Minibinder mutations against a Segetibacter response regulatory domain

A tyrosine in a loop, flanked by a proline on one side and a serine and a methionine on the other, was the landmark of this site on the target, a response regulatory domain-containing protein from Segetibacter. Next to the loop ran a helix with a largely hydrophobic face. Every structure and outcome below reflects how a structure prediction model saw the interface, and none was measured at the bench.

Target sequence: MGLGTVFEEQVEVTAKPRSMTNNVYKDAYPGLLEKVVLSVDDNEMNQLVIAKIMTNAGMKTVTVPNGAEAIKKLKEGLKPDFILMDLEMPVMNGMEASEFIRRNISSQIPIIINSGSVSDVQKWRLRRLGIDEFLEKPYSMKDVFSKLSKYAAVCPA

Starting binder, 65 residues: QPESPEVREALEEFGEIIEALARRYGGPEAIERFKEEFRRLLREYFAQGKDSNQAAQAMVSYYSQ

Computed backbone of the complex, before any changes:
Amino acid sequence: MGLGTVFEEQVEVTAKPRSMTNNVYKDAYPGLLEKVVLSVDDNEMNQLVIAKIMTNAGMKTVTVPNGAEAIKKLKEGLKPDFILMDLEMPVMNGMEASEFIRRNISSQIPIIINSGSVSDVQKWRLRRLGIDEFLEKPYSMKDVFSKLSKYAAVCPA
Amino acid sequence: QPESPEVREALEEFGEIIEALARRYGGPEAIERFKEEFRRLLREYFAQGKDSNQAAQAMVSYYSQ
């Protein structure tokens, strides 16, 4: 009952405000443990940061460099719990990929837009596809995990 | 002078990524400069109540444009 939240801390030292948040995200967002994110971004360095961020909640990340590869993975049977979609990519951009996925693959898999900026026109178009979650960079771990946790409780059901 | 535990932890967590960023956009001689830049960014972000992942994202975004 109060096991994990009460006895977790030994009160040995003075109660300094050390924010030890890296290890606590798994405890704070247990619904994300072992969930799979399909991360779609053409920037290899972004993908490294994204994968590192997701490990803080015990998540697994599958990375692809563009929309076409994302669609290929989904058609091959990948069942991600979430899709993190960048908008600006070569080959197939995030708007095109999002439209294809909603029309041809799944109306239900949560797509979260991960971009440095999203114009009002782009937001309007995405909302018409049922995509209303945006993570504007740079986002905190609390921001991303709270958004994903919302869908972890709903999406599997 | 002493580095805060939070900054040290963030450098341990993101250090390989910052080195990769340095090699890609500045060359191997830039690694220490990129790490020092990341330290300054971490201190600034922590003072604003932001976290290390925001600092890492910002630095990658700046160089990746």
């Amino acid at each position: 009952m109060g096991l994990g939240t009460v006895f977790e801390e030994q009160v040995e030292v003075t109660a300094k405000p050390r924010s030890m948040t890296n290890n606590v995200y798994k405890d704070a967002y247990p619904g994300l443990l072992e969930k799979v994110v399909l991360s779609v971004d053409d920037n290899e360095m972004n993908q490294l940061v994204i994968a590192k961020i997701m490990t803080n909640a015990g998540m697994k990340t599958v990375t692809v460099p563009n929309g076409a590869e994302a669609i290929k993975k989904l058609k091959e049977g990948l069942k991600p719990d979430f899709i993190l979609m960048d908008l600006e990519m070569p080959v197939m951009n995030g708007m095109e990929a999002s439209e294809f996925i909603r029309r041809n693959i799944s109306s239900q898999i949560p797509i979260i837009i991960n971009s440095g900026s999203v114009s009002d026109v782009q937001k309007w178009r995405l909302r018409r596809l049922g995509i209303d979650e945006f993570l504007e960079k740079p986002y905190s771990m609390k921001d991303v995990f709270s958004k994903l946790s919302k869908y972890a409780a709903v999406c599997p059901a | 002078q002493p580095e805060s535990p939070e900054v040290r932890e963030a450098l341990e967590e993101f250090g390989e990524i910052i080195e990769a960023l340095a090699r890609r956009y500045g060359g191997p001689e830039a690694i220490e400069r990129f790490k020092e830049e990341f330290r300054r960014l971490l201190r600034e972000y922590f003072a604003q109540g932001k976290d290390s992942n925001q600092a890492a994202q910002a630095m990658v975004s700046y160089y990746s444009q």

The binder began with its first helix along the target helix, from Glu44 to Asn56. Its third helix and the preceding loop met the target's Pro138, Tyr139, Ser140 and Met141, and that helix continued past Val49 to Asn43. All mutations were in the binder, and each mutant was compared with the parent sequence, the best design up to that point.

With Y45K and D51A, the binder underperformed in silico. Position 45, in its second helix, made no steady contact as either residue. Binder Asp51 had rested against target Ser140 and hydrogen bonded to the backbone of Met141, and alanine did neither. That loss was the likelier cause, though the mutations were not separated.

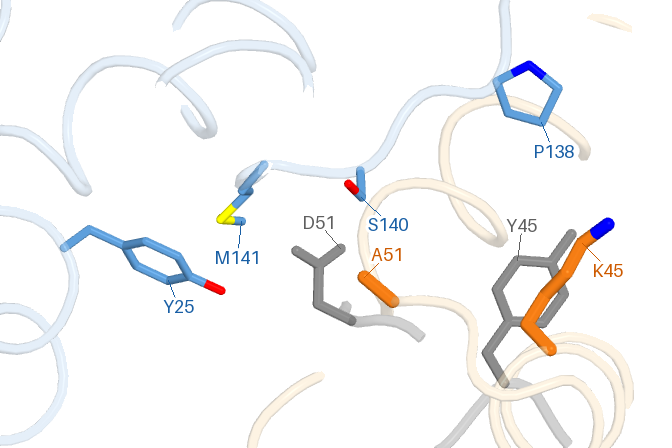
D51A and Y45K with target Ser140 and Met141; in close-ups, old side chains are gray, new ones orange and target residues blue. Each close-up shows one of several predicted models, with close polar atoms joined by dashes; the text goes by what most predictions agree on, which may be fewer bonds.

The E6Q and Q57N mutant was far less likely to bind, by the model, and had no reliable placement on the target. Binder Glu6 had been outside the interface, whereas Gln57 had packed against target Pro138 and Tyr139 and hydrogen bonded to the Tyr139 backbone. Asparagine carries the same amide on a shorter chain and may have fallen short of the loop.

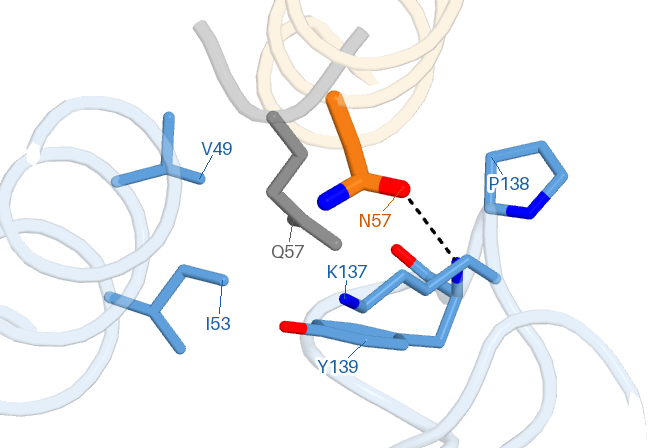
Q57N with target Pro138 and Tyr139.

F14W together with A58Q outperformed the parent sequence in silico. In the binder's first helix, Phe14 had touched target Lys52, and the broader tryptophan also reached Val49. Gln58, in the third helix, only grazed target Pro138. Binder Val60 gained Val49, while Glu13 traded its hydrogen bond to Asn56 for one from its backbone to Lys52. Either mutation could have supplied the gain, and both were carried forward.

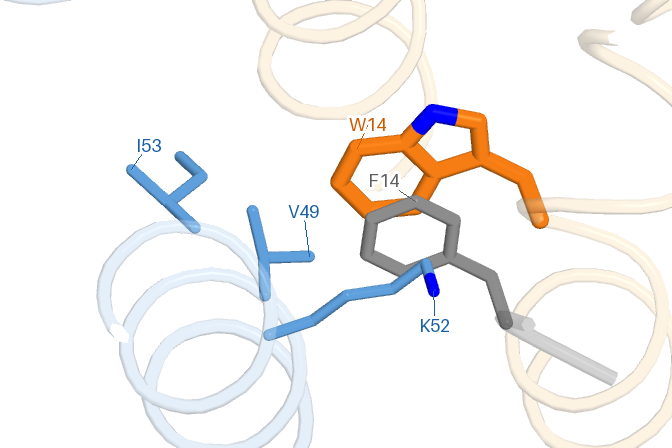
F14W with target Val49, Lys52 and Ile53.

Combining N53D and Q57Y made binding less likely, by the model. Binder Asp53 left target Met141 for Tyr25 and a hydrogen bond to Asn56. Tyr57 spread over the target's Val49, Ile50 and Met141 but gave up Pro138 and the bond to the Tyr139 backbone. The binder shifted, and its Asp51 lost the bond to Met141, suggesting that the bulky ring or the new charge had pulled it out of register.

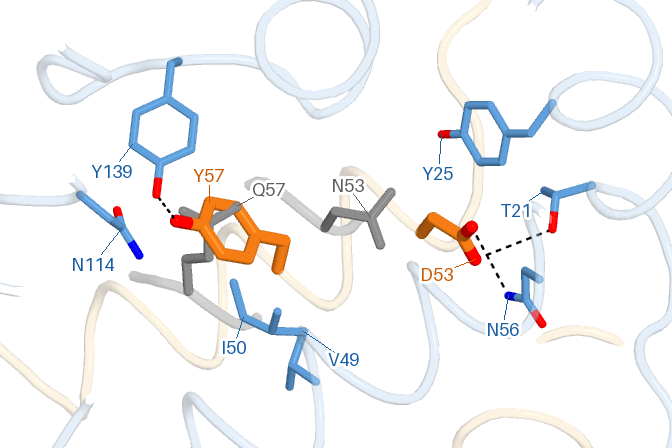
Q57Y and N53D with target Tyr25, Val49, Ile50, Asn56 and Tyr139.

A mutant carrying E9L and N53L was more likely to bind, by the model. Position 9 stayed clear of the target. Near the start of the binder's third helix, Leu53 kept the asparagine's contacts with target Ile53 and Met141 and added Tyr139 and Ser140. Binder Gln57 gained a further hydrogen bond to Tyr139, though Gln54 lost its bond to Pro138. Leucine plausibly suited this greasy hollow better than an amide, but an indirect effect of Leu9 remained possible. This became the parent sequence.

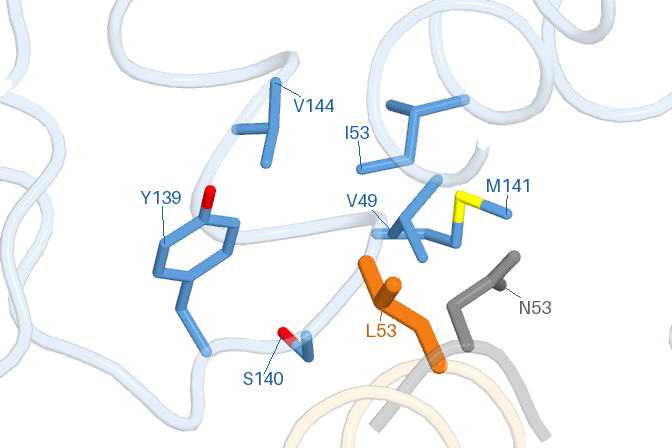
N53L with target Ile53, Tyr139, Ser140 and Met141.

Q54H and Q57L performed about the same as the parent sequence in silico and were not kept. Binder His54 touched only Pro138 on the target loop. Leu57 could not make the glutamine's hydrogen bonds, but packed against target Val49, Pro138 and Tyr139 in a shifted pose. Hydrophobic contact may have compensated for the lost polar ones.

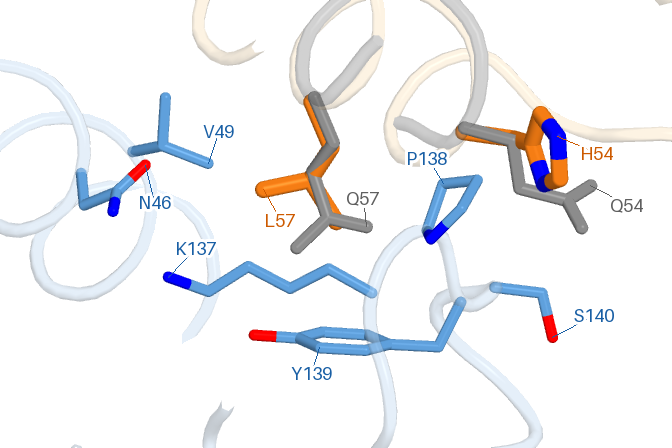
Q57L and Q54H with target Val49, Pro138, Tyr139 and Ser140.

The pairing of A20I and L53W underperformed in silico. Binder Ile20 added target Leu48 to its contact with Met45, and Trp53 extended to Val49 and Val144. Elsewhere, binder Arg24 came off Met45 and Gln54 came off Pro138. The larger side chains may have propped the surfaces apart.

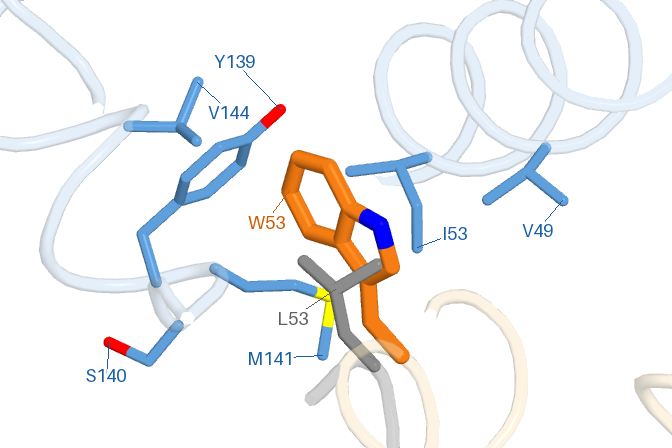
L53W with target Val49, Ile53, Tyr139, Met141 and Val144.

L53M alone left the binder less likely to bind, by the model. Methionine retained the leucine's target partners and reached Val144, while binder Trp14 gained target Ile53 and Ala20 lost Met45. These contacts offered no clear explanation, although a flexible methionine generally pays more to settle into one position than a leucine.

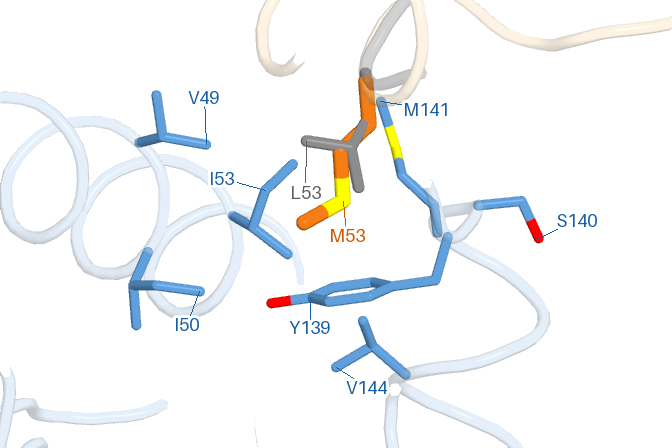
L53M with target Ile53, Tyr139, Met141 and Val144.

L21F made no appreciable difference in silico. At this first-helix position, phenylalanine lay against target Met45 as leucine had, with a shift in pose that brought binder Trp14 onto target Ile53. The methionine apparently accepted either nonpolar partner, and leucine stayed.

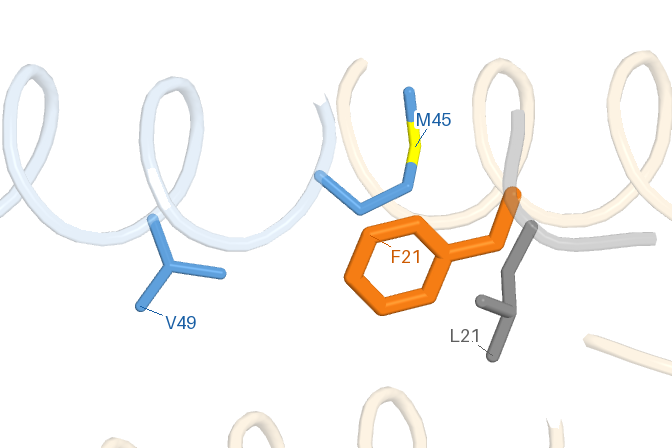
L21F with target Met45 and Val49.

With S61N, the binder was about as likely to bind as before, by the model. Neither residue at this third-helix position made lasting contact with the target, consistent with the flat result. Serine was retained.

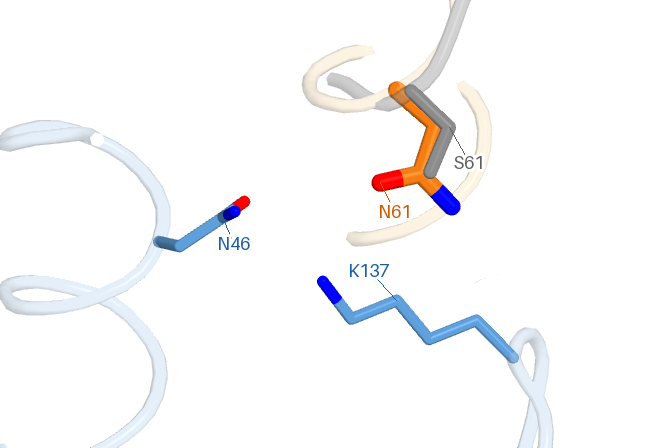
S61N with target Asn46 and Lys137.

W14F, restoring the original residue, outperformed the parent sequence in silico. Binder Trp14 had been lying on target Val49, Lys52 and Met141, whereas phenylalanine sat against Ile53 and Met141, the hydrophobic pair also touched by binder Leu53. Binder Val60 gained target Asn46, and several contacts lapsed, including the Glu13 backbone bond to Lys52. The smaller ring seemed to fit better beside Leu53. The earlier gain may therefore have come from A58Q, or depended on having asparagine at 53. Phe14 was carried forward.

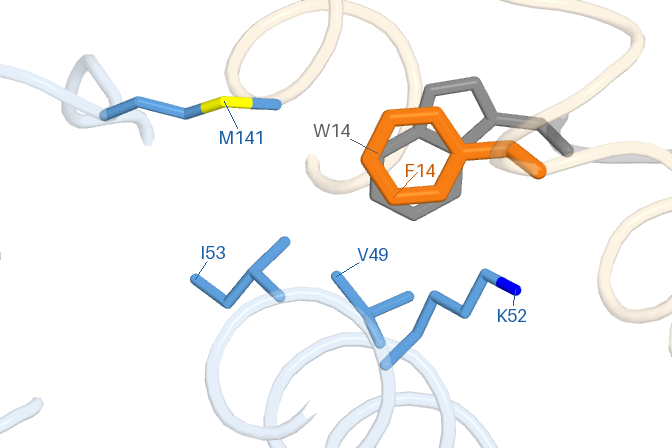
W14F with target Val49, Lys52, Ile53 and Met141.

E13Y plus D51V underperformed severely in silico, and the model could not settle on a pose. In the parent sequence, binder Glu13 lay along target Lys52 and hydrogen bonded to Asn56, while Asp51 held the Met141 backbone. The mutant removed an acid from each spot, and valine has no side-chain acceptor, so either loss or both could have been responsible.

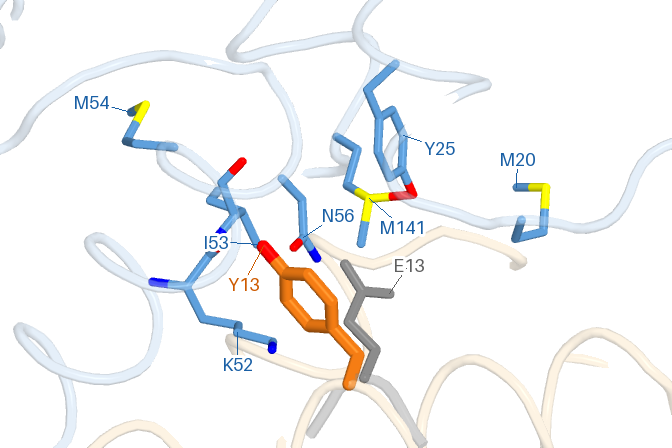
E13Y, laid onto the parent sequence's pose, with target Lys52, Ile53 and Asn56.

The D51E and Q54K mutant was less likely to bind, by the model. Binder Glu51 preserved the bond to the target's Met141 backbone, and Lys54 covered the same loop residues as glutamine. Binder Phe14, however, moved from target Ile53 and Met141 to Lys52. The longer acid may have altered the spacing, or the lysine may have been unwelcome near target Lys137 and Lys142.

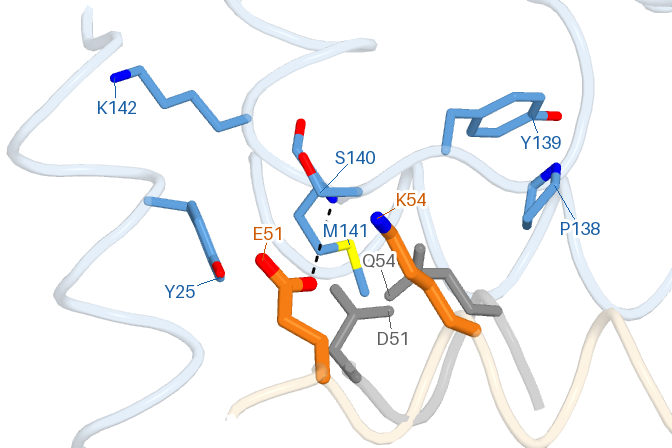
Q54K and D51E with target Pro138, Tyr139, Ser140, Met141 and Lys142.

When F14H accompanied D51E, the binder underperformed by a wide margin in silico. Its His14 made no steady contact, and this time Glu51 touched target Ser140 without bonding to Met141. Binder Glu13 also lost Asn56, and Leu53 lost Tyr139. Since D51E had cost less in the previous mutant, a polar ring facing hydrophobic residues probably added to the damage.

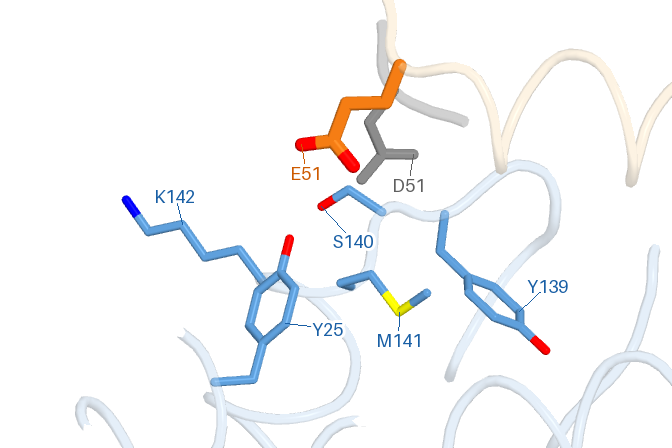
D51E with target Tyr139, Ser140 and Met141.

L21M with Q57T lowered the likelihood of binding, by the model. Binder Met21 still met target Met45, but Thr57 merely brushed Val49, Pro138 and Tyr139, and the glutamine's hydrogen bonds were gone. Binder Gln54 regained its bond to the Pro138 backbone. Because leucine at 57 had been tolerated without hydrogen bonds, short reach seemed the likelier problem.

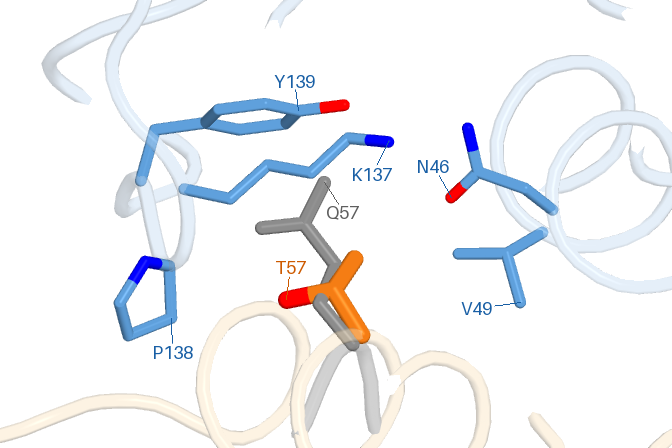
Q57T with target Val49, Pro138 and Tyr139.

A binder bearing I17T and D51H was much less likely to bind, by the model. Its Ile17 had nestled among target Leu48, Val49 and Lys52, which the smaller, more polar threonine only skimmed. His51 stayed by target Ser140 but lacked the bond to Met141, and binder Gln54 and Gln57 lost part of their hold on the loop. Weakening the contacts with helix and loop together could account for the size of the drop.

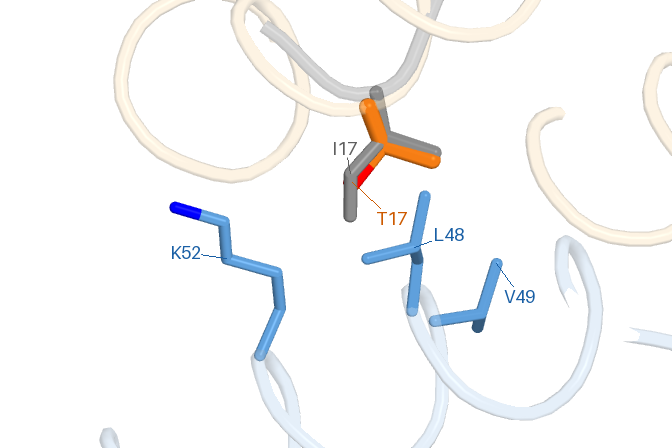
I17T with target Leu48, Val49 and Lys52.

S64V underperformed in silico. Near the binder's C terminus, Ser64 had hydrogen bonded to target Asn43, and valine replaced that bond with packing against Asn43 and Met45. Binder Arg24 also lost Met45, and Val60 lost Asn46. This single mutation suggested that a small hydroxyl served the polar rim better than added hydrophobic bulk.

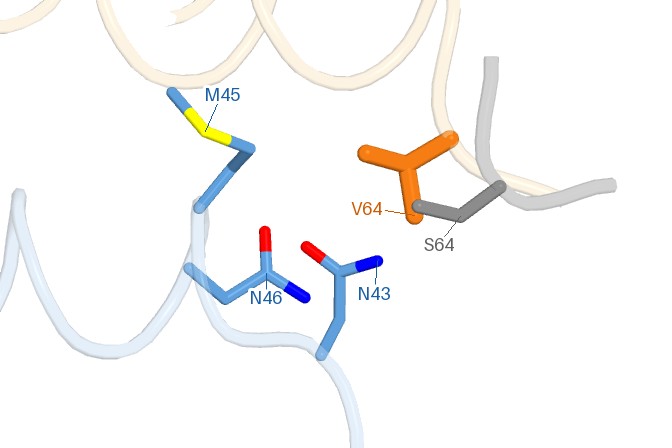
S64V with target Asn43, Met45 and Asn46.

Together, L21Y and V60A underperformed heavily in silico. Binder Tyr21 spread over target Glu44, Met45 and Leu48 and hydrogen bonded to the Met45 backbone. Ala60 kept Met45 and Asn46 and made a backbone bond to Asn43, but binder Ser64 lost its bond there and Ile17 lost Lys52. The contacts did not readily explain so large a fall. As phenylalanine at 21 had been neutral, the added hydroxyl or the reduced bulk at 60 were the suspects.

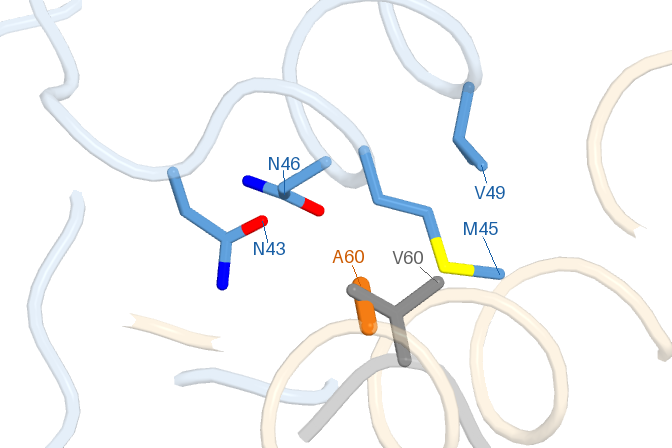
V60A with target Asn43, Met45 and Asn46.

L53I and Q54H left the binder far less likely to bind, by the model. Its new isoleucine touched the target's Ile53 and Met141 but not Tyr139, while His54 kept the glutamine's loop contacts. Binder Phe14 lost target Ile53, and Gln57 lost Pro138. Q54H had appeared in a neutral mutant, which pointed tentatively to isoleucine, whose branch close to the backbone may have fitted the hollow poorly.

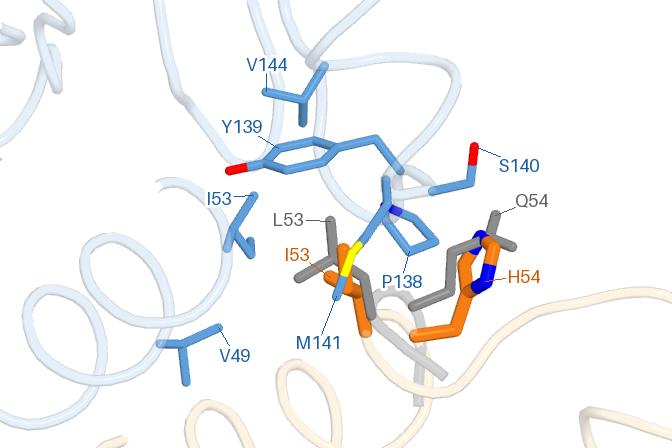
L53I and Q54H with target Ile53, Pro138, Tyr139, Ser140 and Met141.

The best design overall was the parent sequence reached with W14F, which differed from the start by E9L, N53L and A58Q. It greatly outperformed the starting binder in silico, and its predicted interface was confident.

Final binder: QPESPEVRLALEEFGEIIEALARRYGGPEAIERFKEEFRRLLREYFAQGKDSLQAAQQMVSYYSQ

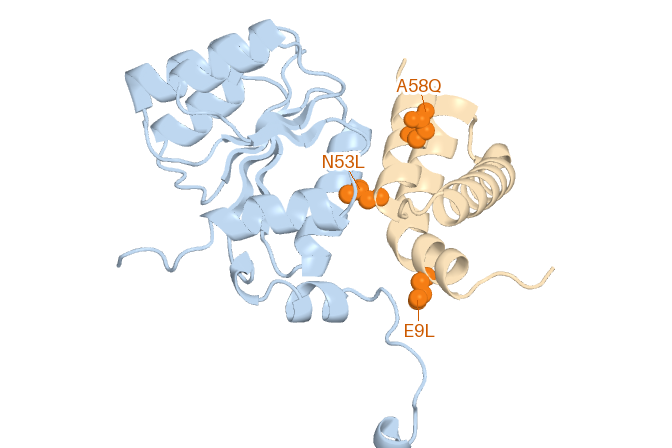
The final complex, with the target pale blue, the binder pale orange and side chains that differ from the start as orange spheres.

The predictions favored a closely fitted hydrophobic center. Against the target's Ile53, Tyr139 and Met141, binder position 53 did best as leucine. Methionine was worse by itself, and mutants containing tryptophan or isoleucine also lost ground. Beside that leucine, position 14 favored phenylalanine over tryptophan. Along the target helix, the best design placed Ile17 on Leu48, Val49 and Lys52, Val60 on Met45 and Asn46, and Leu21 on Met45, where phenylalanine served about as well.

Around that center, the predictions favored well-placed polar groups. Binder Asp51 bonded to the target's Met141 backbone, and every mutant replacing it fared worse, though each carried a second mutation. Gln54 and Gln57 lay along the target's Pro138 and Tyr139, with leucine a possible alternative at 57. At the edges, binder Ser64 bonded to target Asn43, Glu13 bonded to Asn56, and Arg24 formed a salt bridge with Glu44, a pairing that was never varied. The model's preferences argued against short side chains or a bulky ring at 57, polar residues at 14 or 17, valine in place of the hydroxyl at 64, and enlarging a side chain simply to touch more of the target.